# Tuning a minibinder against a KaiB domain

The surface covered by this 80-residue minibinder lies on a KaiB domain-containing protein from Alphaproteobacteria. It combines an exposed strand edge, loops rich in hydrophobic residues and parts of the neighbouring helices.

Target sequence: MIKPLDPPPTAQAPGLPKVPGQSKQPPIRLQFFVAYSAPSSRAAMATLESVMKTLEDRVELEVIDVIRSPERALEEGILVTPALIRLFPGPKRTLIGDLRSESALRRFLHDSPLQPER

Starting binder sequence: SDEKKKKLLKEIQELVERYYEEVEELQRRNNFGAYEYSEDDAGDDDDDDDDDAEILRKILKLEERFKGELLGKLKEILEE

The two are predicted to dock like this:
């Protein structure tokens, strides 16, 4: 016998939607592996920053310098820089190589089959 | 000894720097575009000799060599 206070399947909130509740959406989590001295990494950093300015979702970005922190790159299996890993939303995706295309970055960040039914 | 350990750690850092420099040069020389990778992707086993796939195979061989050399350096520290 389970009687949740809120029977709607989307949330336990009864009645009208609550605006403050929407601020609890989990952010997009990214890890960005770069070699700062490399021209391709610096170009990718500029492009990613430009794309992030237009994202409406919250983004948590961690930038990892593979020269200063090679153990971080080895732990994640980073073969190539620049490399951008999307940890959330799942599944984990990795984009490597020429990251100068804003459209490719947007597609990488947005093409996720989210399940809003929960 | 401490001096041997410091020299070995410096060699490891130089190995890491060389690896990523070689990868960067490989990508630049081959005009490698953006490539999305996920661990469960099934690659094309039909005519996957295009330029991007060949570059990725070269990078994977570099990575295996780098990991082998790194493991060898670490074993030297542990055995001595």
């Amino acid at each position: 016998m389970i009687k949740p206070l809120d029977p709607p399947p989307t949330a336990q909130a009864p009645g009208l939607p609550k605006v403050p509740g929407q601020s609890k959406q989990p952010p997009i989590r990214l890890q960005f592996f770069v070699a700062y001295s490399a021209p391709s990494s610096r170009a990718a950093m500029a492009t990613l920053e430009s794309v992030m300015k237009t994202l409406e979702d919250r983004v948590e970005l961690e930038v990892i310098d593979v020269i200063r922190s090679p153990e971080r790159a080895l732990e994640e299996g980073i073969l190539v820089t620049p490399a951008l890993i999307r940890l959330f939303p799942g599944p984990k995706r990795t984009l490597i190589g020429d990251l100068r295309s804003e459209s490719a970055l947007r597609r990488f960040l947005h093409d996720s089959p989210l399940q809003p039914e929960r | 000894s401490d001096e041997k350990k410091k020299k070995l750690l410096k060699e490891i850092q130089e190995l890491v720097e060389r690896y990523y420099e070689e990868v960067e040069e490989l990508q630049r020389r081959n005009n490698f575009g953006a490539y999305e990778y996920s661990e469960d992707d099934a690659g094309d086993d039909d005519d996957d000799d295009d330029d991007d796939a060949e570059i990725l195979r070269k990078i994977l061989k570099l990575e295996e060599r780098f990991k082998g050399e790194l493991l060898g350096k670490l074993k030297e520290i542990l055995e001595e």

At the start, the binder's two helices gathered around the loop holding target L79, V80 and T81, while its short strand paired with target T94 and I96. All structures and binding changes here were computed, not measured, and reflect how a predictive model judged each variant's interface. Each variant was made from the running best, and residues belong to the binder unless labelled as the target's.

## 1. A34S

When we introduced A34S, what we saw was steady predicted binding. This loop alanine grazed target L95, I96 and D98. Serine did the same and also brushed target G97, while E39 gained a backbone hydrogen bond with target K92. Such light contact apparently suited either small side chain, and the starting design was kept.

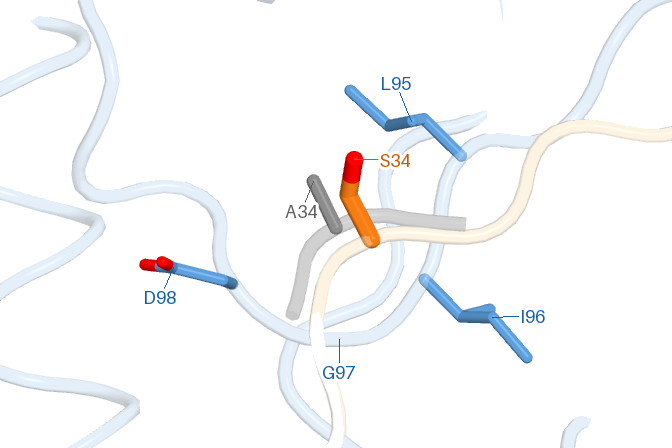
A34S beside target L95, I96, G97 and D98, with the old side chain gray, the new one orange and target residues blue. In every panel, a dashed line is a polar contact in that particular model; a bond that most other predictions lack is treated as absent in the text.

## 2. V16I

With V16I swapped in, the binder was predicted to bind much like the running best. Both side chains rested against target P70 from the first helix, and D40 picked up contact with target P91. The extra carbon brought no evident benefit, so valine stayed.

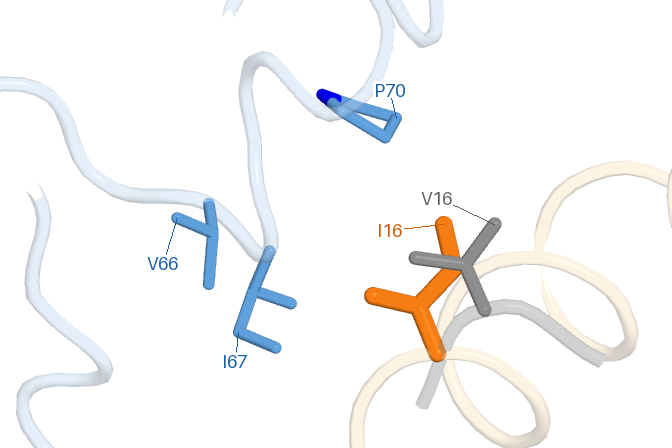
V16I with target V66, I67 and P70.

## 3. E17R and E24K

Carrying E17R and E24K, the binder formed a modelled interaction weaker than that of the running best. In the first helix, E17 had leaned on target I67, while E24 touched target A38 and hydrogen-bonded to the side chain and backbone of target S40. The variant could not be placed reliably and was dropped. Lysine cannot accept hydrogen bonds as glutamate does, which may have mattered, but either charge reversal could have been responsible.

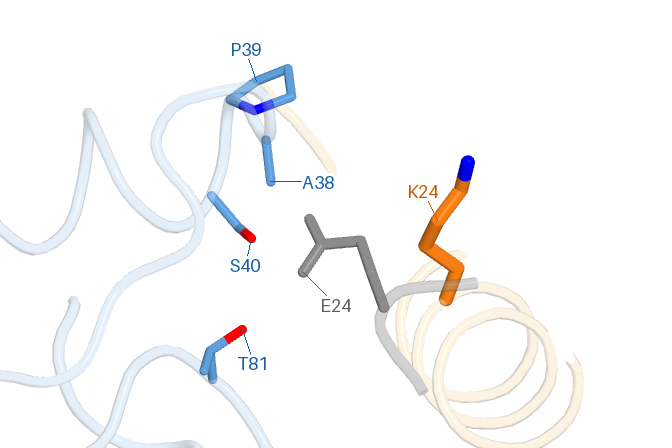
E24K with target A38, P39, S40 and T81.

## 4. S38D

For S38D, the computed consequence was that binding held. The loop serine had skimmed target K92, but aspartate found no lasting partner despite its complementary charge. E36 also lost contact with target F108. The substitution was not retained.

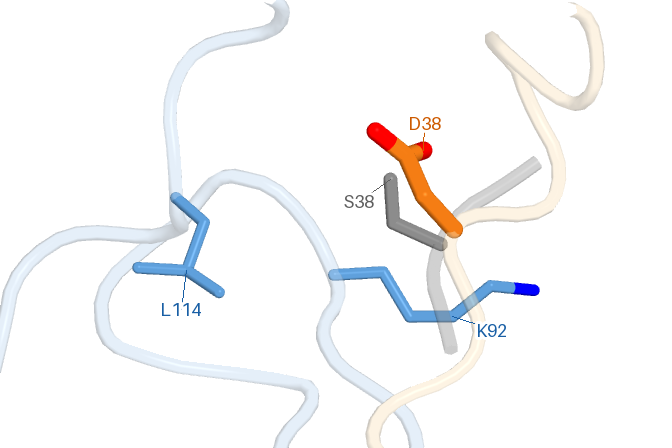
S38D with target K92 and L114.

## 5. Y20H and G33I

When Y20H and G33I were made, predicted binding went down. Y20, in the first helix, had lain against target V66 and T81 and hydrogen-bonded to the backbone of target I78. In the following loop, G33 had shared a backbone hydrogen bond with target D98. No dependable arrangement emerged, and the pair was discarded. Isoleucine may have strained a loop suited to glycine, though the histidine's effect could not be separated.

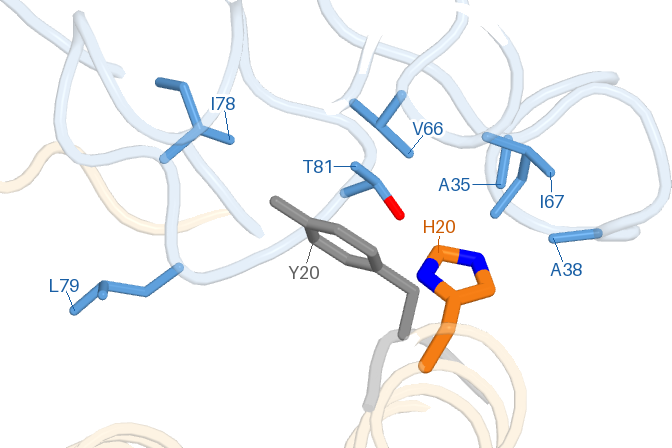
Y20H, laid onto the earlier design's pose, near target V66, I78, L79 and T81.

## 6. Y20R and L60Q

In the presence of Y20R and L60Q, modelled binding appeared diminished. Besides replacing the tyrosine beside target V66 and T81, this variant removed a second-helix leucine that had met target L79. Its placement was uncertain, but adding a charge and an amide to largely hydrophobic surroundings was plausibly costly. Neither was kept.

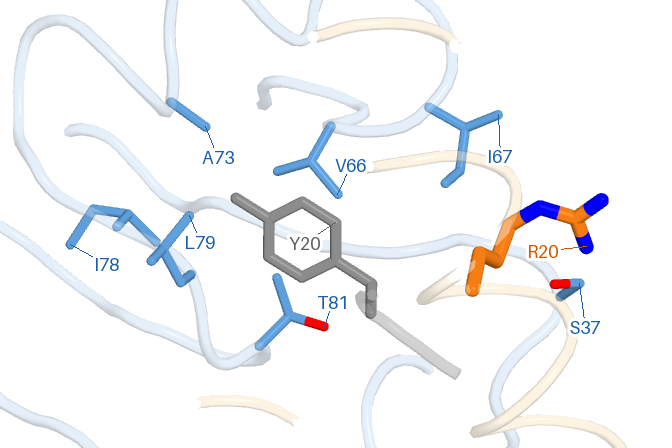
Y20R near target V66, I67, I78 and T81.

## 7. Y20N

When we introduced Y20N, we saw tighter predicted binding. Asparagine traded the tyrosine's contacts for a hydrogen bond to target T81. Around it, V16 shifted from target P70 to target V66, E17 hydrogen-bonded to target S37, and E36 settled against target R93. Y19 lost its bond to the backbone of target L79, and V23 its contact with target V80.

A short polar side chain may have let the helix seat more favorably, despite those losses. This variant became the running best.

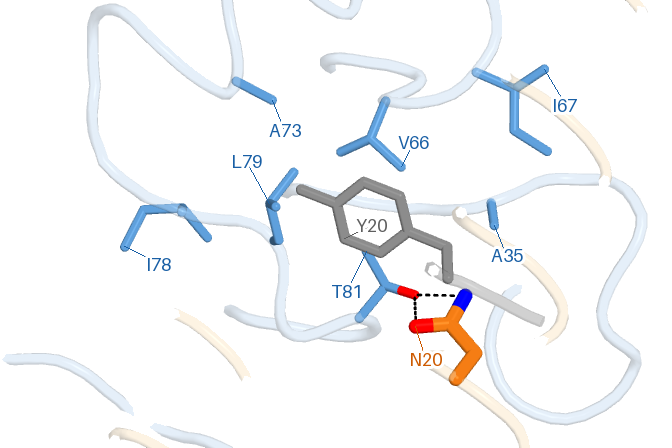
Y20N near target V66, I78, L79 and T81.

## 8. Q27A and S38T

With Q27A and S38T swapped in, the design ended up a weaker predicted binder. Alanine gave up the faint contact between Q27, in the first helix, and target G97. S38 had by now rested on target R93, whereas threonine only grazed target K92 and R93. Either loss might have contributed, and both substitutions were left behind.

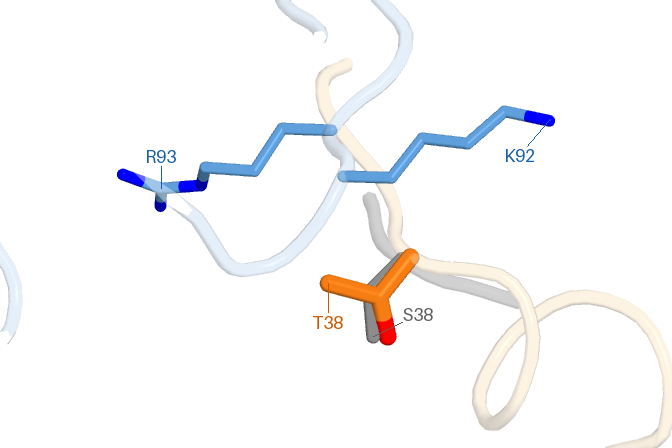
S38T with target K92 and R93.

## 9. V16I and E63Q

Carrying V16I and E63Q, the binder formed a modelled interaction far stronger than that of the running best. Both positions kept their partners. Residue 16 lay against target V66 and I67, while residue 63, in the second helix, touched target I78 and L79 and hydrogen-bonded to the backbone of target L79 and V80. N20 gained a bond to the backbone of target T81.

Glutamine can both donate and accept hydrogen bonds and is easier to bury than glutamate, which may suit this loop. V16I alone had been neutral, but that was before Y20N, so the credit could not be assigned. Both were carried forward.

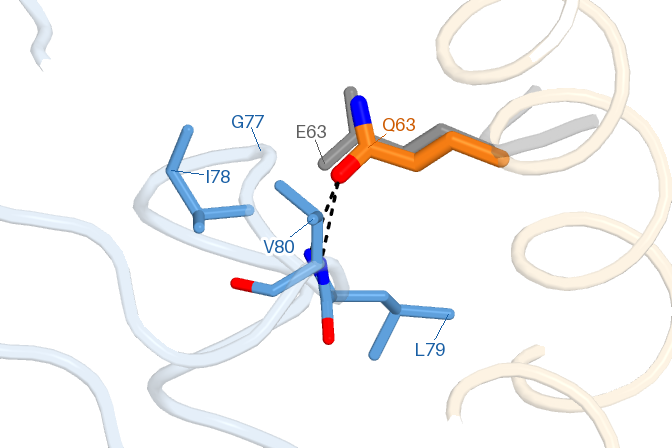
E63Q with target G77, I78, L79 and V80.

## 10. E39K and F66W

For E39K and F66W, the computed consequence was that binding worsened. Loop residue E39 had formed a salt bridge with target K92, which lysine could not maintain. In the second helix, either ring at position 66 only brushed target L79. The lost charge pair was a plausible, though not isolated, cause, and the variant was set aside.

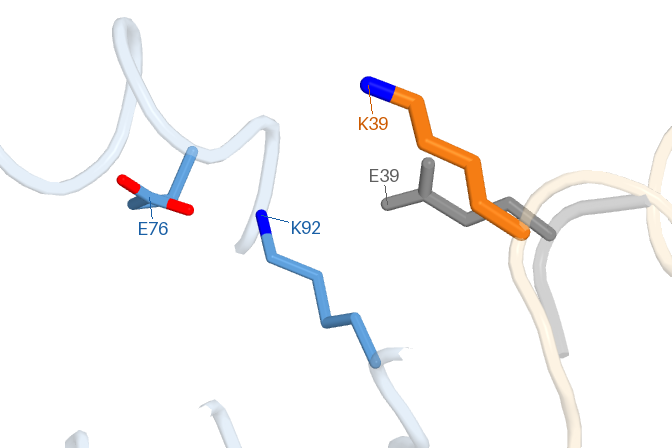
E39K with target E76 and K92.

## 11. E36F and E39F

When E36F and E39F were made, predicted binding went down sharply. Strand residue E36 had touched target F108 and formed a salt bridge with target R93, although it also sat near the like charge of target D111. E39 had paired with target K92. The variant had no trustworthy placement and was dropped. Removing both acids probably left this basic stretch poorly matched.

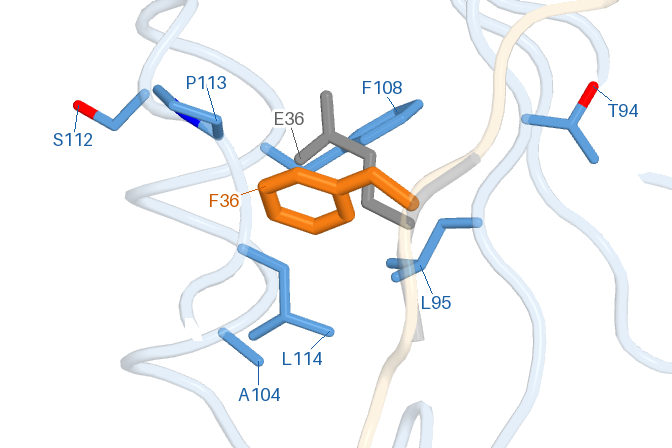
E36F near target T94, L95, A104 and F108.

## 12. Y19F and D41E

In the presence of Y19F and D41E, modelled binding appeared enhanced. In the first helix, F19 preserved the tyrosine's contacts with target L79 and V80. In the loop, E41 lost the salt bridge that D41 had made with target R93. These contacts did not explain the gain, although shedding a hydroxyl beside hydrophobic residues might have helped. The variant became the running best.

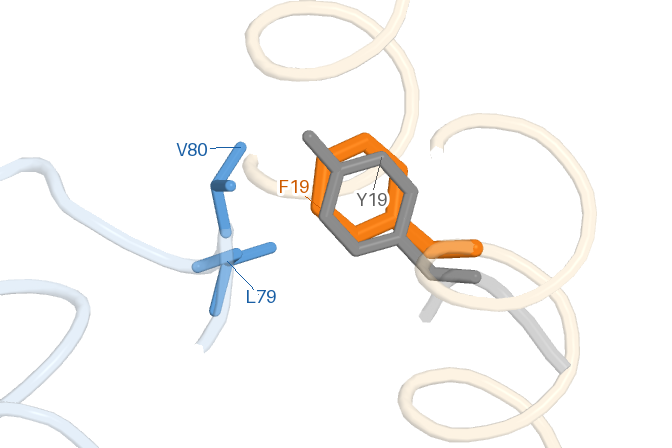
Y19F with target L79 and V80.

## 13. Y37F and L71R

When we introduced Y37F and L71R, we saw steady predicted binding. F37 kept the strand's backbone hydrogen bond with target T94 and its packing against target T94 and I96. In the second helix, R71 touched target L74 as leucine had, perhaps through its hydrocarbon stem. The running best was unchanged.

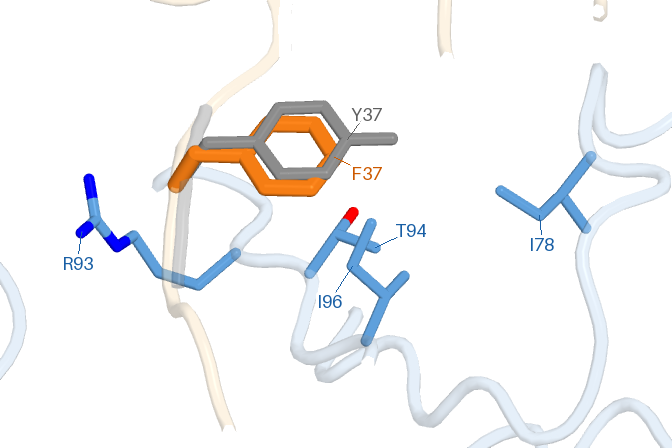
Y37F with target I78, R93, T94 and I96.

## 14. Y37F and D46P

With Y37F and D46P swapped in, the binder was expected to bind about as well as the running best. F37 again held its contacts, and loop position 46 had no stable target partner before or after. The hydroxyl of Y37 therefore seemed dispensable, but neither substitution was adopted.

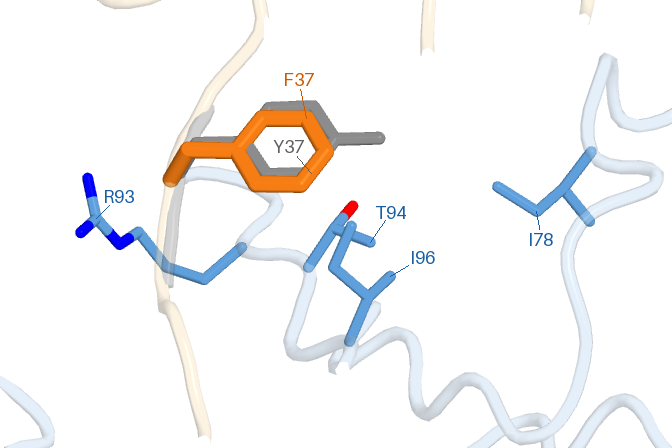
Y37F beside target I78, R93, T94 and I96.

## 15. I59A and L74F

Carrying I59A and L74F, the binder formed a modelled interaction far weaker than that of the running best. I59 had pressed against target I96, whereas alanine scarcely reached target V80. Binder L74 had met target P70, E71 and L74, but phenylalanine made no consistent contact. L70 also lost target P70, although F66 gained target L79. Shrinking one side chain and enlarging another apparently spoiled the second helix's fit, and both were rejected.

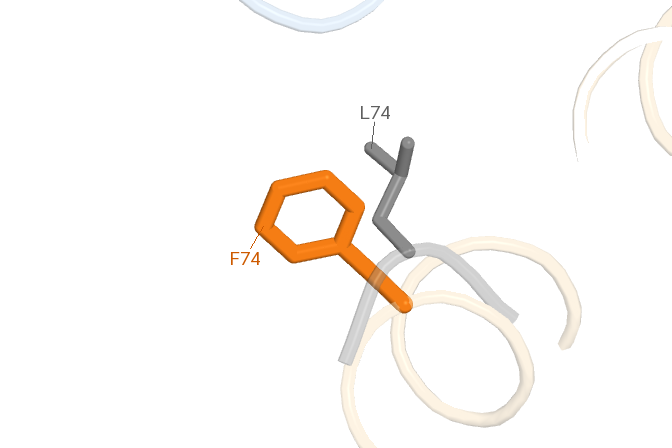
L74F, with the old binder laid onto the new pose and no target residue close enough to draw.

## 16. Y37H and I59G

For Y37H and I59G, the computed consequence was that binding worsened greatly. Both original residues had rested on target I96, and Y37 also on target T94. The variant could not be positioned with confidence and was discarded. A more polar ring and a missing side chain probably eroded that hydrophobic cluster, and glycine may also have destabilized the helix.

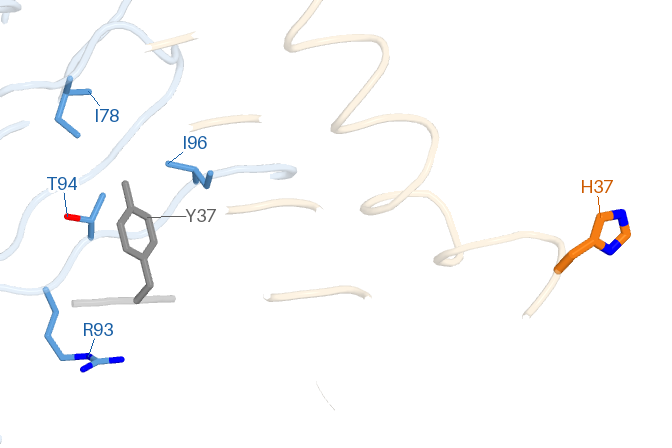
Y37H, laid onto the earlier design's pose, near target I78, R93, T94 and I96.

## What the target wants

The best design was variant 12, which carried V16I, Y19F, Y20N, D41E and E63Q. Its interface was confidently modelled, and its predicted binding was far better than at the start.

Final binder sequence: SDEKKKKLLKEIQELIERFNEEVEELQRRNNFGAYEYSEDEAGDDDDDDDDDAEILRKILKLQERFKGELLGKLKEILEE

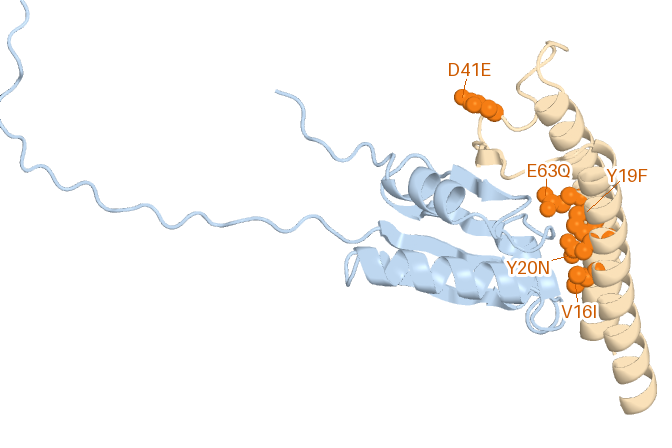
The final complex, with the target pale blue, the binder pale orange and side chains that differ from the start as orange spheres.

The predictions favored neutral amides facing the target's central loop, with N20 bonding to target L79 and T81, and Q63 to the backbone of target G77, L79 and V80. Hydrophobic side chains surrounded them: I16 on target V66 and I67, F19 on target L79 and V80, I59 on target I96, and binder L70 and L74 on the helix bearing target P70. Along the paired strand, they favored tyrosine or phenylalanine at 37 and acids at 36 and 39, near target R93 and K92. E24 supplied a hydrogen bond to target S40.

The predictions disfavored variants that removed or reversed those acidic charges, shrank I59, made L60 polar, or added bulk at G33 or binder L74. Each of those changes came with a second substitution, so the cautions apply most firmly to the pairs tested.